Designing a minibinder against an antibiotic biosynthesis monooxygenase

A protein surface that mixes oily and charged side chains poses a chemical problem: a binder has to cover the hydrophobic groups without stripping water from polar ones and leaving them unpaired. This site, on an antibiotic biosynthesis monooxygenase from Actinomycetes, is such a surface, with leucine, isoleucine and aromatic rings lying beside glutamate, glutamine and arginine. Nothing here comes from a binding experiment; every structure and outcome is a computed prediction.

Target sequence: MSGEVRVLVHHHAEEPEEIRRAYHEVSSALAGVPGMLGNELLESVAGRPGFVVLSRWRDLRSFLAWEQGAEHRRSTAPLRPYQDRDLPVPYAIYQVSAAY

Starting binder, a helical design of 81 residues: SILKRMAKRFKELIEEAEKDPNIKVPMSDLADAAVVYLSLRDYMTDEQLKQFKEYGFQDSKLFELFQLLYDAYQKYEKENQ

Here is the predicted structure of the unmutated complex.
Amino acid sequence: MSGEVRVLVHHHAEEPEEIRRAYHEVSSALAGVPGMLGNELLESVAGRPGFVVLSRWRDLRSFLAWEQGAEHRRSTAPLRPYQDRDLPVPYAIYQVSAAY
Amino acid sequence: SILKRMAKRFKELIEEAEKDPNIKVPMSDLADAAVVYLSLRDYMTDEQLKQFKEYGFQDSKLFELFQLLYDAYQKYEKENQ
Repeated sequence: MSGEVRVLVHHHAEEPEEIRRAYHEVSSALAGVPGMLGNELLESVAGRPGFVVLSRWRDLRSFLAWEQGAEHRRSTAPLRPYQDRDLPVPYAIYQVSAAY
Repeated sequence: SILKRMAKRFKELIEEAEKDPNIKVPMSDLADAAVVYLSLRDYMTDEQLKQFKEYGFQDSKLFELFQLLYDAYQKYEKENQ
């Protein structure tokens, strides 16, 4: 819990089912990534339309190691076209400060 | 722009390290480096991508990484101006 990191990547498509399909393809390939605690696809219910892929990491270094790897670029390719480029930066990284 | 501020910060860190090679890099600068890489990777040359793979986020290569990302931003800015 202490030191855990949450990475949020915002996505958008005119056809939301494309994102759901791409997410399933990417996430089914992520079994066994060191330090990945899980991930979720979040769909906006209010405000800005779109999706967030939320990944949970043991620490920042686990995420950084995965991001550096060649497997990251290849395995996330199905989702990459849907990253929300209308945002200034579609990526956000948080450290867990508290949890109950 | 957010990427411009992050790239400028990387340059500042490099300059600080020239004066004090023992400076510690805050977690926020590592996270920002990851964001800049993700944002610019499709604009990086094959040589830059090879250098990124070599350096990664290793503590011993962080300033090489910051220089690489600063250079990548400058190329991106020049080509998109």

Each round edits the parent sequence, meaning the best design so far.

Q: What happens when the binder's second helix receives Ala34 to Leu and Leu38 to Phe?

A: Predicted binding is far weaker. In the parent sequence, Ala34 just grazes the target's Phe63, Leu64, Glu67 and Ile93, while Leu38 rests against target Glu67 and Tyr91, with a backbone hydrogen bond to the latter. The variant has no reliable placement on the target. Both edits add bulk, so crowding is plausible, but this round cannot separate them.

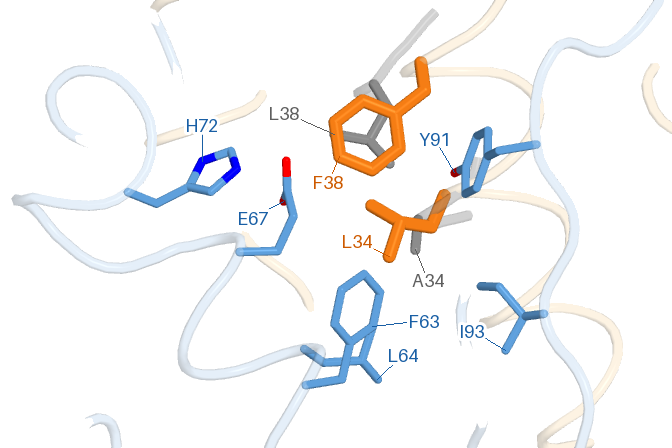
Binder edits Ala34 to Leu and Leu38 to Phe, with old side chains in gray, new ones in orange, and target residues including Phe63, Glu67 and Tyr91 in blue. Only one of the repeated predictions is pictured each time, with dashes for its possible hydrogen bonds; the text follows the consensus of the predictions, so the two can differ.

Q: How does the binder fare with two loop edits, Phe57 to Ala and Asp59 to Asn?

A: It underperforms badly in silico. Phe57 covers target Leu64 and makes a backbone hydrogen bond to target Arg61, which also forms a salt bridge with Asp59. With both ring and negative charge removed, no convincing complex emerges, and either loss could be responsible.

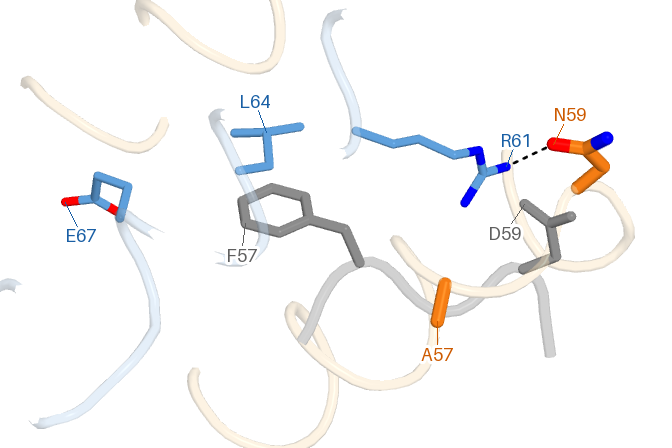
Binder edits Phe57 to Ala and Asp59 to Asn, with target Arg61, Leu64 and Glu67.

Q: And Phe57 to Gly, on its own?

A: Modelled binding is again much weaker, and the binder's position becomes uncertain. Glycine could in principle keep the backbone bond to target Arg61, but it has no side chain to lay over target Leu64 and may also loosen the loop.

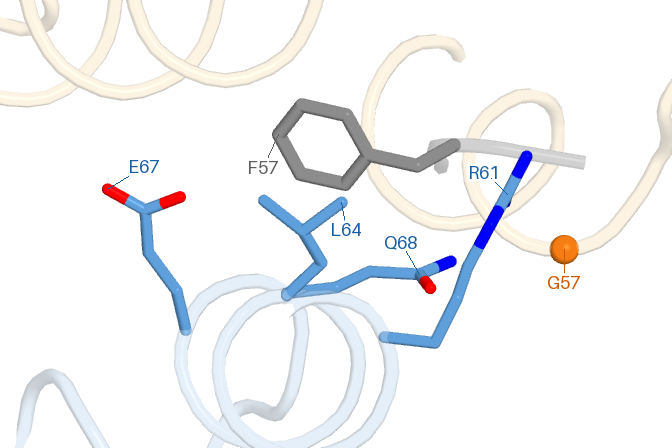
Binder edit Phe57 to Gly, overlaid on the earlier pose, with target Arg61, Leu64 and Gln68.

Q: What about the neighboring loop edit, Gly56 to Leu?

A: The variant falls far behind in silico. Gly56 only brushes target Gln68, and the leucine version yields no trustworthy arrangement, so contacts explain little. The loop may need glycine's small size or the unusual backbone angles it allows.

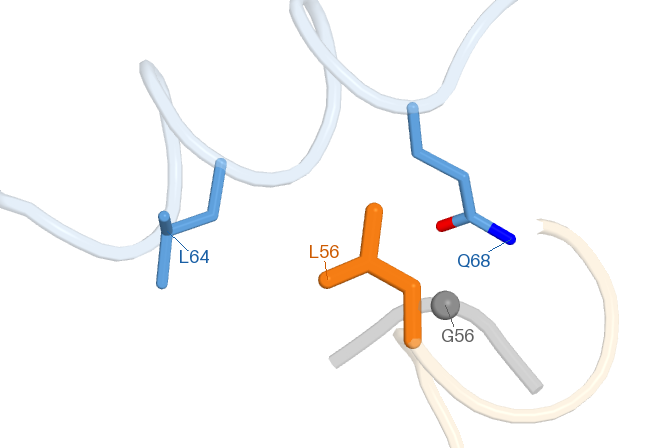
Binder edit Gly56 to Leu, overlaid on the earlier pose, with target Leu64 and Gln68.

Q: What follows from Ile2 to Tyr in the binder's first helix, together with Tyr37 to Asn in its second?

A: Predicted binding weakens sharply. Ile2 originally lies against target Val89, and Tyr37 against target Glu67. The edited binder cannot be placed with confidence, leaving it open whether the larger residue at 2, the smaller one at 37 or both cause the drop.

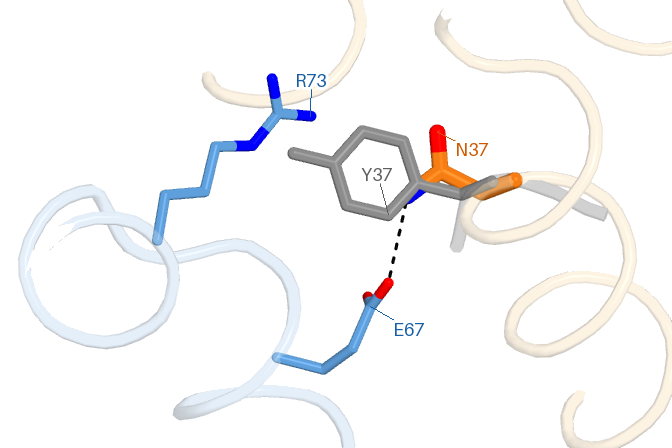
Binder edit Tyr37 to Asn, with target Glu67 and Arg73.

Q: How do Leu38 to Met and, in the binder's third helix, Phe52 to Glu work together?

A: The pair underperforms by a wide margin in silico, with no dependable bound structure. In the parent sequence, Leu38 meets target Glu67 and Tyr91, and Phe52 leans on target Gln68. Trading a ring for a charge is chemically the more drastic edit, though that alone does not establish blame.

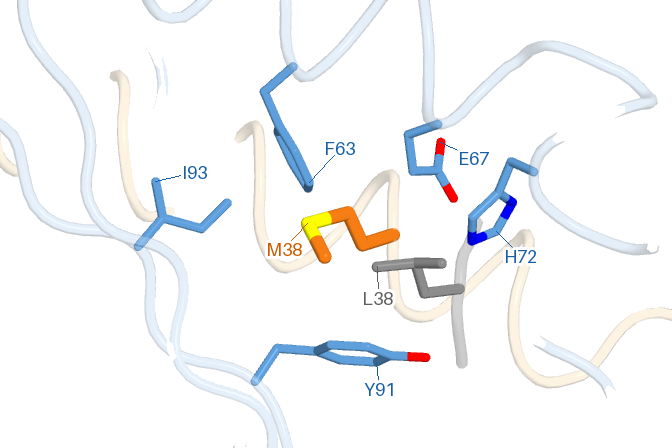
Binder edit Leu38 to Met, with target Phe63, Glu67 and Tyr91.

Q: Back in the binder's loop, what does Phe57 to Val do?

A: It makes predicted binding far weaker and leaves the binding mode unresolved. Valine is hydrophobic but short and branched, and probably cannot cover target Leu64 as the ring does. Oiliness alone seems insufficient here.

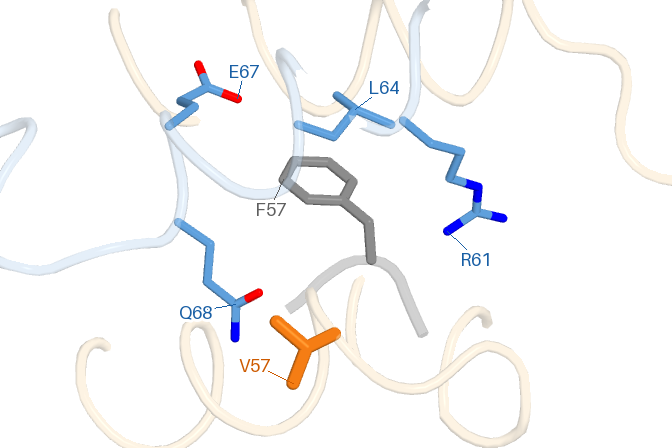
Binder edit Phe57 to Val, overlaid on the earlier pose, with target Arg61, Leu64 and Glu67.

Q: What does Phe57 to Tyr do?

A: It outperforms the starting design in silico and is carried forward. Tyrosine keeps the backbone bond to target Arg61 and the contact with Leu64, while also resting on target Gln68 and hydrogen bonding to Glu67. A ring with a polar tip plausibly suits this border between oily and polar surface.

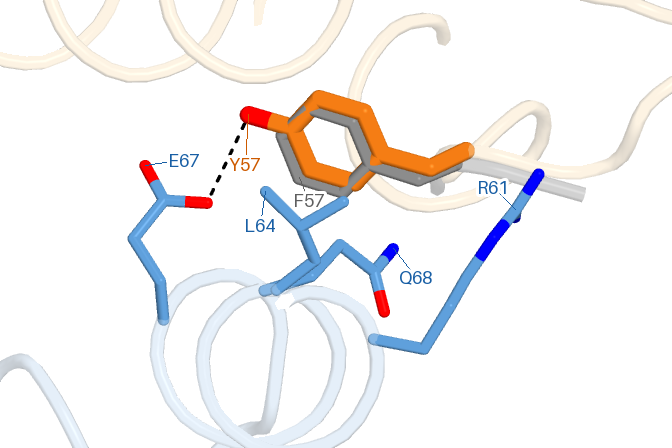
Binder edit Phe57 to Tyr, with target Arg61, Leu64, Glu67 and Gln68.

Q: What is the effect of Val35 to Ile in the binder's second helix?

A: Predicted binding is stronger, and Ile35 joins Tyr57 in the parent sequence. Both valine and isoleucine sit against Ile93 on a target strand. With no new partner to explain the gain, the extra carbon may simply fill that hydrophobic contact more snugly.

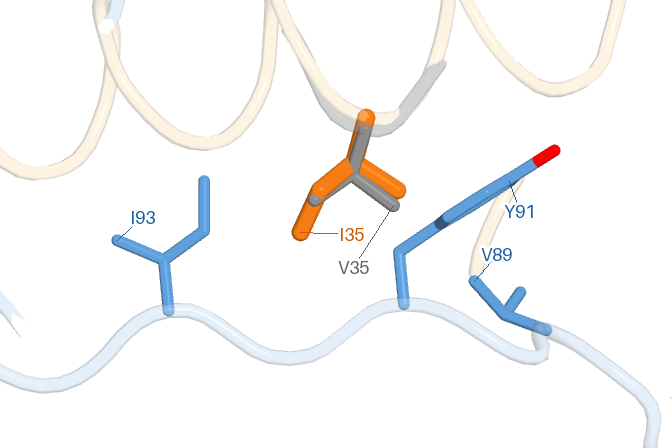
Binder edit Val35 to Ile, with target Val89, Tyr91 and Ile93.

Q: With Ile35 in place, how does Tyr57 to Phe compare?

A: The reversal underperforms in silico. Phenylalanine retains the contacts with target Arg61, Leu64 and Gln68 but loses the hydrogen bond to Glu67. Elsewhere, binder Lys53 loses its backbone bond to Gln68, binder Arg41 nears the like-charged target Arg80, and binder Asp42 gains a salt bridge to target Arg85. The hydroxyl appears useful, directly or through how it seats the binder.

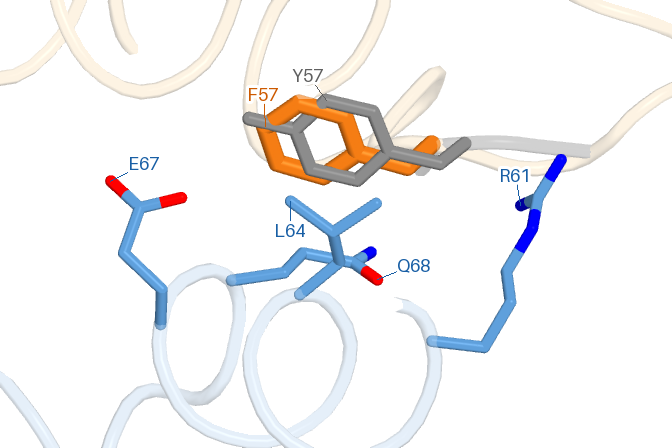
Binder edit Tyr57 to Phe, with target Arg61, Leu64, Glu67 and Gln68.

Q: And Tyr57 to Glu?

A: Computed binding is far weaker. Glutamate scarcely reaches target Gln68 and gives up tyrosine's other contacts. Binder Leu30, Ala31 and Arg41 also lose their packing against target Leu64, Leu60 and Arg73 respectively, although binder Ile2 picks up target Val89. Losing the ring, perhaps compounded by repulsion from target Glu67, seems to shift the wider interface.

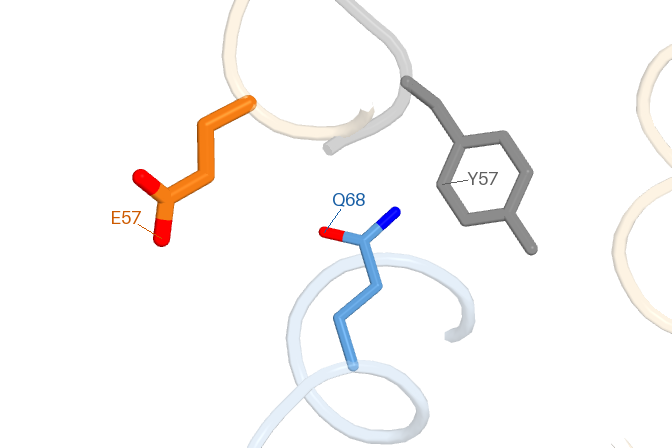
Binder edit Tyr57 to Glu, with the old binder overlaid on the new pose and target Gln68 drawn.

Q: What comes of pairing Leu38 to Phe with Asp42 to Phe, in the loop after the binder's second helix?

A: The design underperforms heavily in silico and has no credible docked structure. Asp42 makes only glancing contact with target Arg73, whereas Leu38 is settled against target Glu67 and Tyr91. Either new ring could be the obstacle.

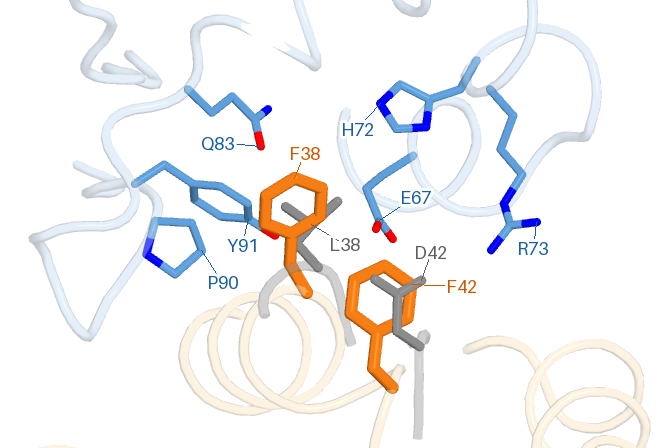
Binder edits Leu38 to Phe and Asp42 to Phe, with target Glu67, Arg73 and Tyr91.

Q: How does Leu38 to Phe behave alone?

A: Predicted binding is much weaker, again without a well-defined complex. This edit is therefore damaging by itself, though that does not clear its earlier partners at 34 and 42. The space beside target Glu67 and Tyr91 probably cannot accept a broad, rigid ring.

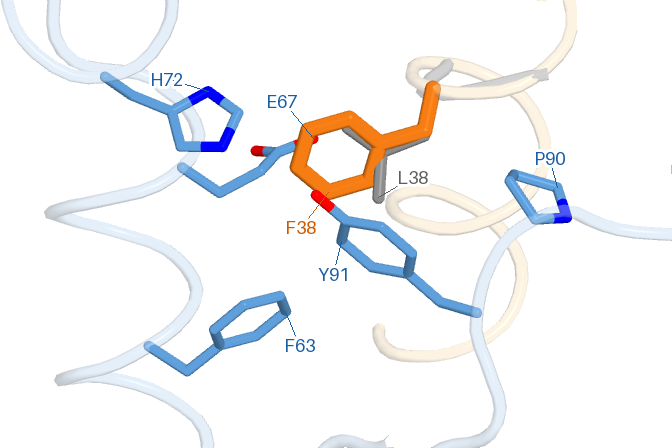
Binder edit Leu38 to Phe, with target Phe63, Glu67, His72 and Tyr91.

Q: How does Leu38 to Met behave alone?

A: It runs about level in silico and is not adopted. Methionine keeps leucine's contacts and also reaches target Phe63, while binder Tyr57 loses its hydrogen bond to target Glu67, so gain and loss may cancel. This tolerance points toward Phe52 to Glu as the trouble in the earlier pairing, although the parent sequence has since changed.

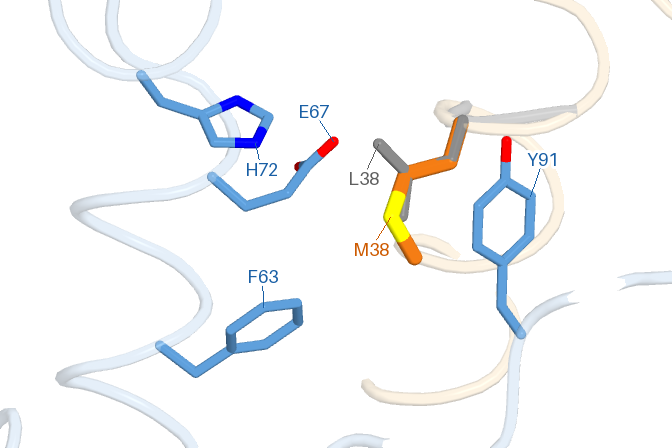
Binder edit Leu38 to Met, with target Phe63, Glu67, His72 and Tyr91.

Q: What if the binder takes Ile35 to Leu along with the loop edit Arg41 to Glu?

A: Predicted binding drops steeply. The local contacts look favorable: Leu35 touches target Tyr91 as well as Ile93, and Glu41 turns a like-charge encounter with target Arg73 into a salt bridge. Binder Leu30 does come away from target Leu64, but the contacts do not account for so large a fall, and neither edit is isolated.

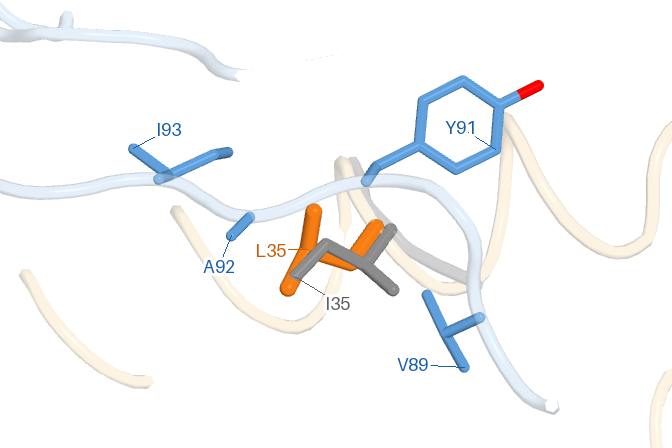
Binder edit Ile35 to Leu, with target Val89, Tyr91 and Ile93.

Q: What does Tyr37 to Arg do in the binder's second helix?

A: Modelled binding is essentially unchanged, so the parent sequence stands. Arginine lies against target Glu67 as tyrosine does, adding a salt bridge and a hydrogen bond to that residue's backbone. The cost of dehydrating and ordering a long charged side chain may offset these bonds.

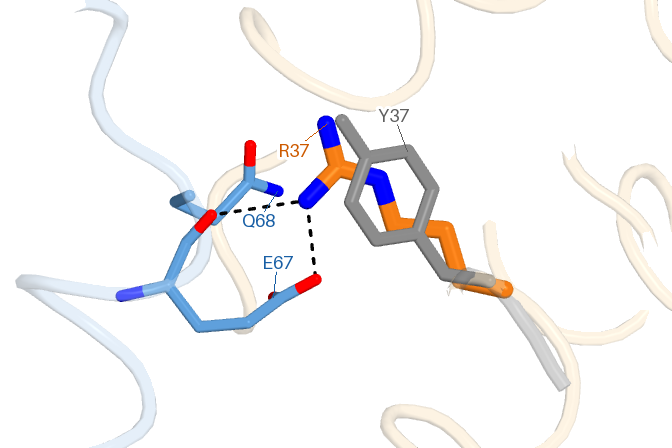
Binder edit Tyr37 to Arg, with target Glu67 and Gln68.

Q: What about Tyr37 to Lys combined with Leu38 to Met?

A: Together they outperform the parent sequence in silico, and both are kept. Lys37 rests on target Glu67 and forms a salt bridge with it. Met38 contacts target Phe63, Glu67 and Tyr91, though without the backbone bond to Tyr91, and binder Ile2 meets target Val89. Binder Leu30 leaves target Leu64, and the hydrogen bonds from binder Lys53 to target Gln68 and from binder Tyr57 to Glu67 disappear. Since Met38 alone is neutral, the gain presumably comes from lysine or from the combination.

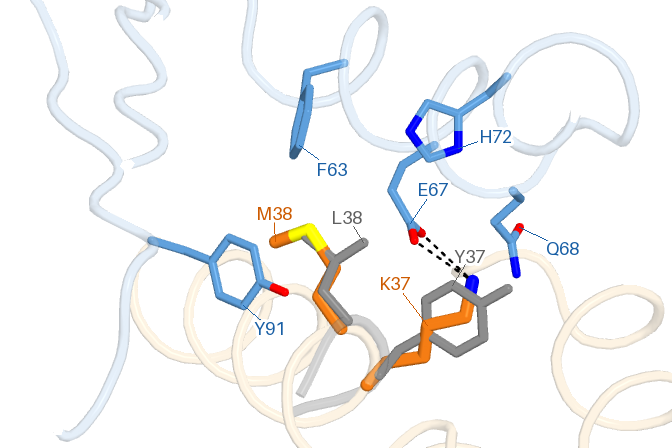
Binder edits Tyr37 to Lys and Leu38 to Met, with target Phe63, Glu67 and Tyr91.

Q: How does the binder respond to Ala31 to Glu, earlier in the same helix?

A: Its predicted binding is far weaker. Ala31 nestles against target Leu60 and Ile93, and the glutamate variant cannot be reliably positioned. A larger, charged group is probably hard to bury between those hydrophobic side chains.

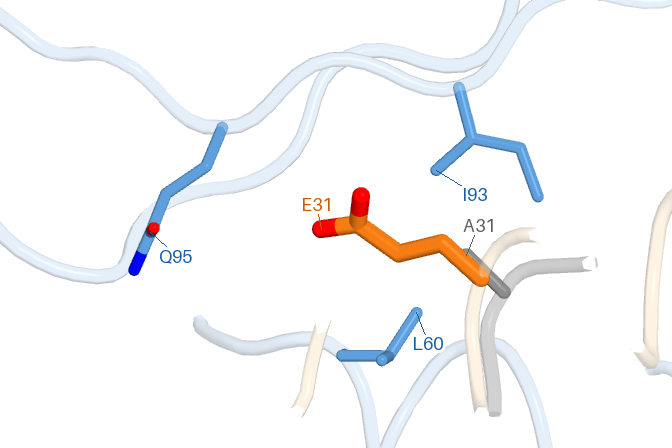
Binder edit Ala31 to Glu, with target Leu60, Ile93 and Gln95.

Q: And Ala31 to Gly?

A: The two designs are about even in silico, and alanine stays. Glycine only skims target Leu60 and Ile93, while binder Ile35 gains contact with target Tyr91, possibly in compensation. Staying small seems to matter more here than the methyl group itself.

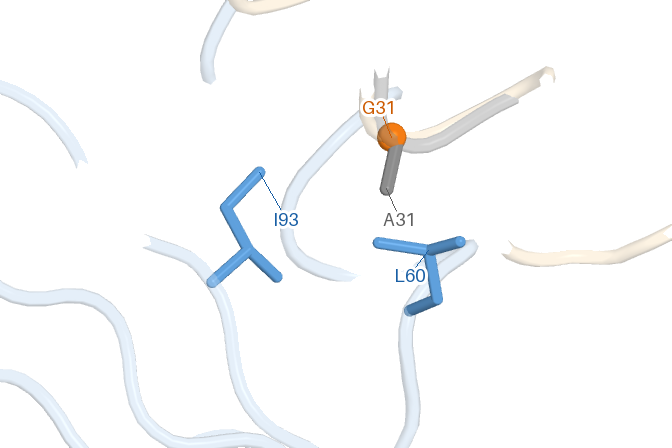
Binder edit Ala31 to Gly, with target Leu60 and Ile93.

The best design overall carries Val35 to Ile, Tyr37 to Lys, Leu38 to Met and Phe57 to Tyr. It far outperforms the starting design in silico, and its interface is predicted with confidence.

Final sequence: SILKRMAKRFKELIEEAEKDPNIKVPMSDLADAAIVKMSLRDYMTDEQLKQFKEYGYQDSKLFELFQLLYDAYQKYEKENQ

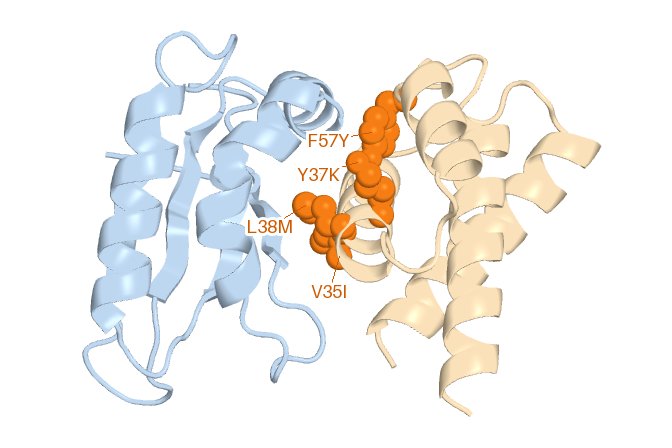
The whole final complex, with the target in pale blue, the binder in pale orange and side chains that differ from the start as orange spheres.

Against this target, the predictions favor a binder helix with carefully sized hydrophobic side chains. Binder Met27 lies on target Leu60 and Gln95, a small residue at 31 faces target Leu60 and Ile93, isoleucine at 35 covers Ile93, and leucine or methionine at 38 fits beside target Glu67 and Tyr91. Lysine at 37, alongside Met38, offers Glu67 an opposite charge. The binder's loop does best with an aromatic ring at 57, preferably tyrosine, over target Leu64 and Gln68. Binder Ile2 and Leu3 on target Val89, Phe52 on target Gln68 and Asp59 paired with target Arg61 add to the interface, though none is tested alone.

The predictions disfavor phenylalanine at binder position 38, glutamate at 31, leucine in place of Gly56, and small or acidic residues at 57. They also caution against judging a design by an added salt bridge, which here accompanies stronger, unchanged and much weaker predicted binding alike.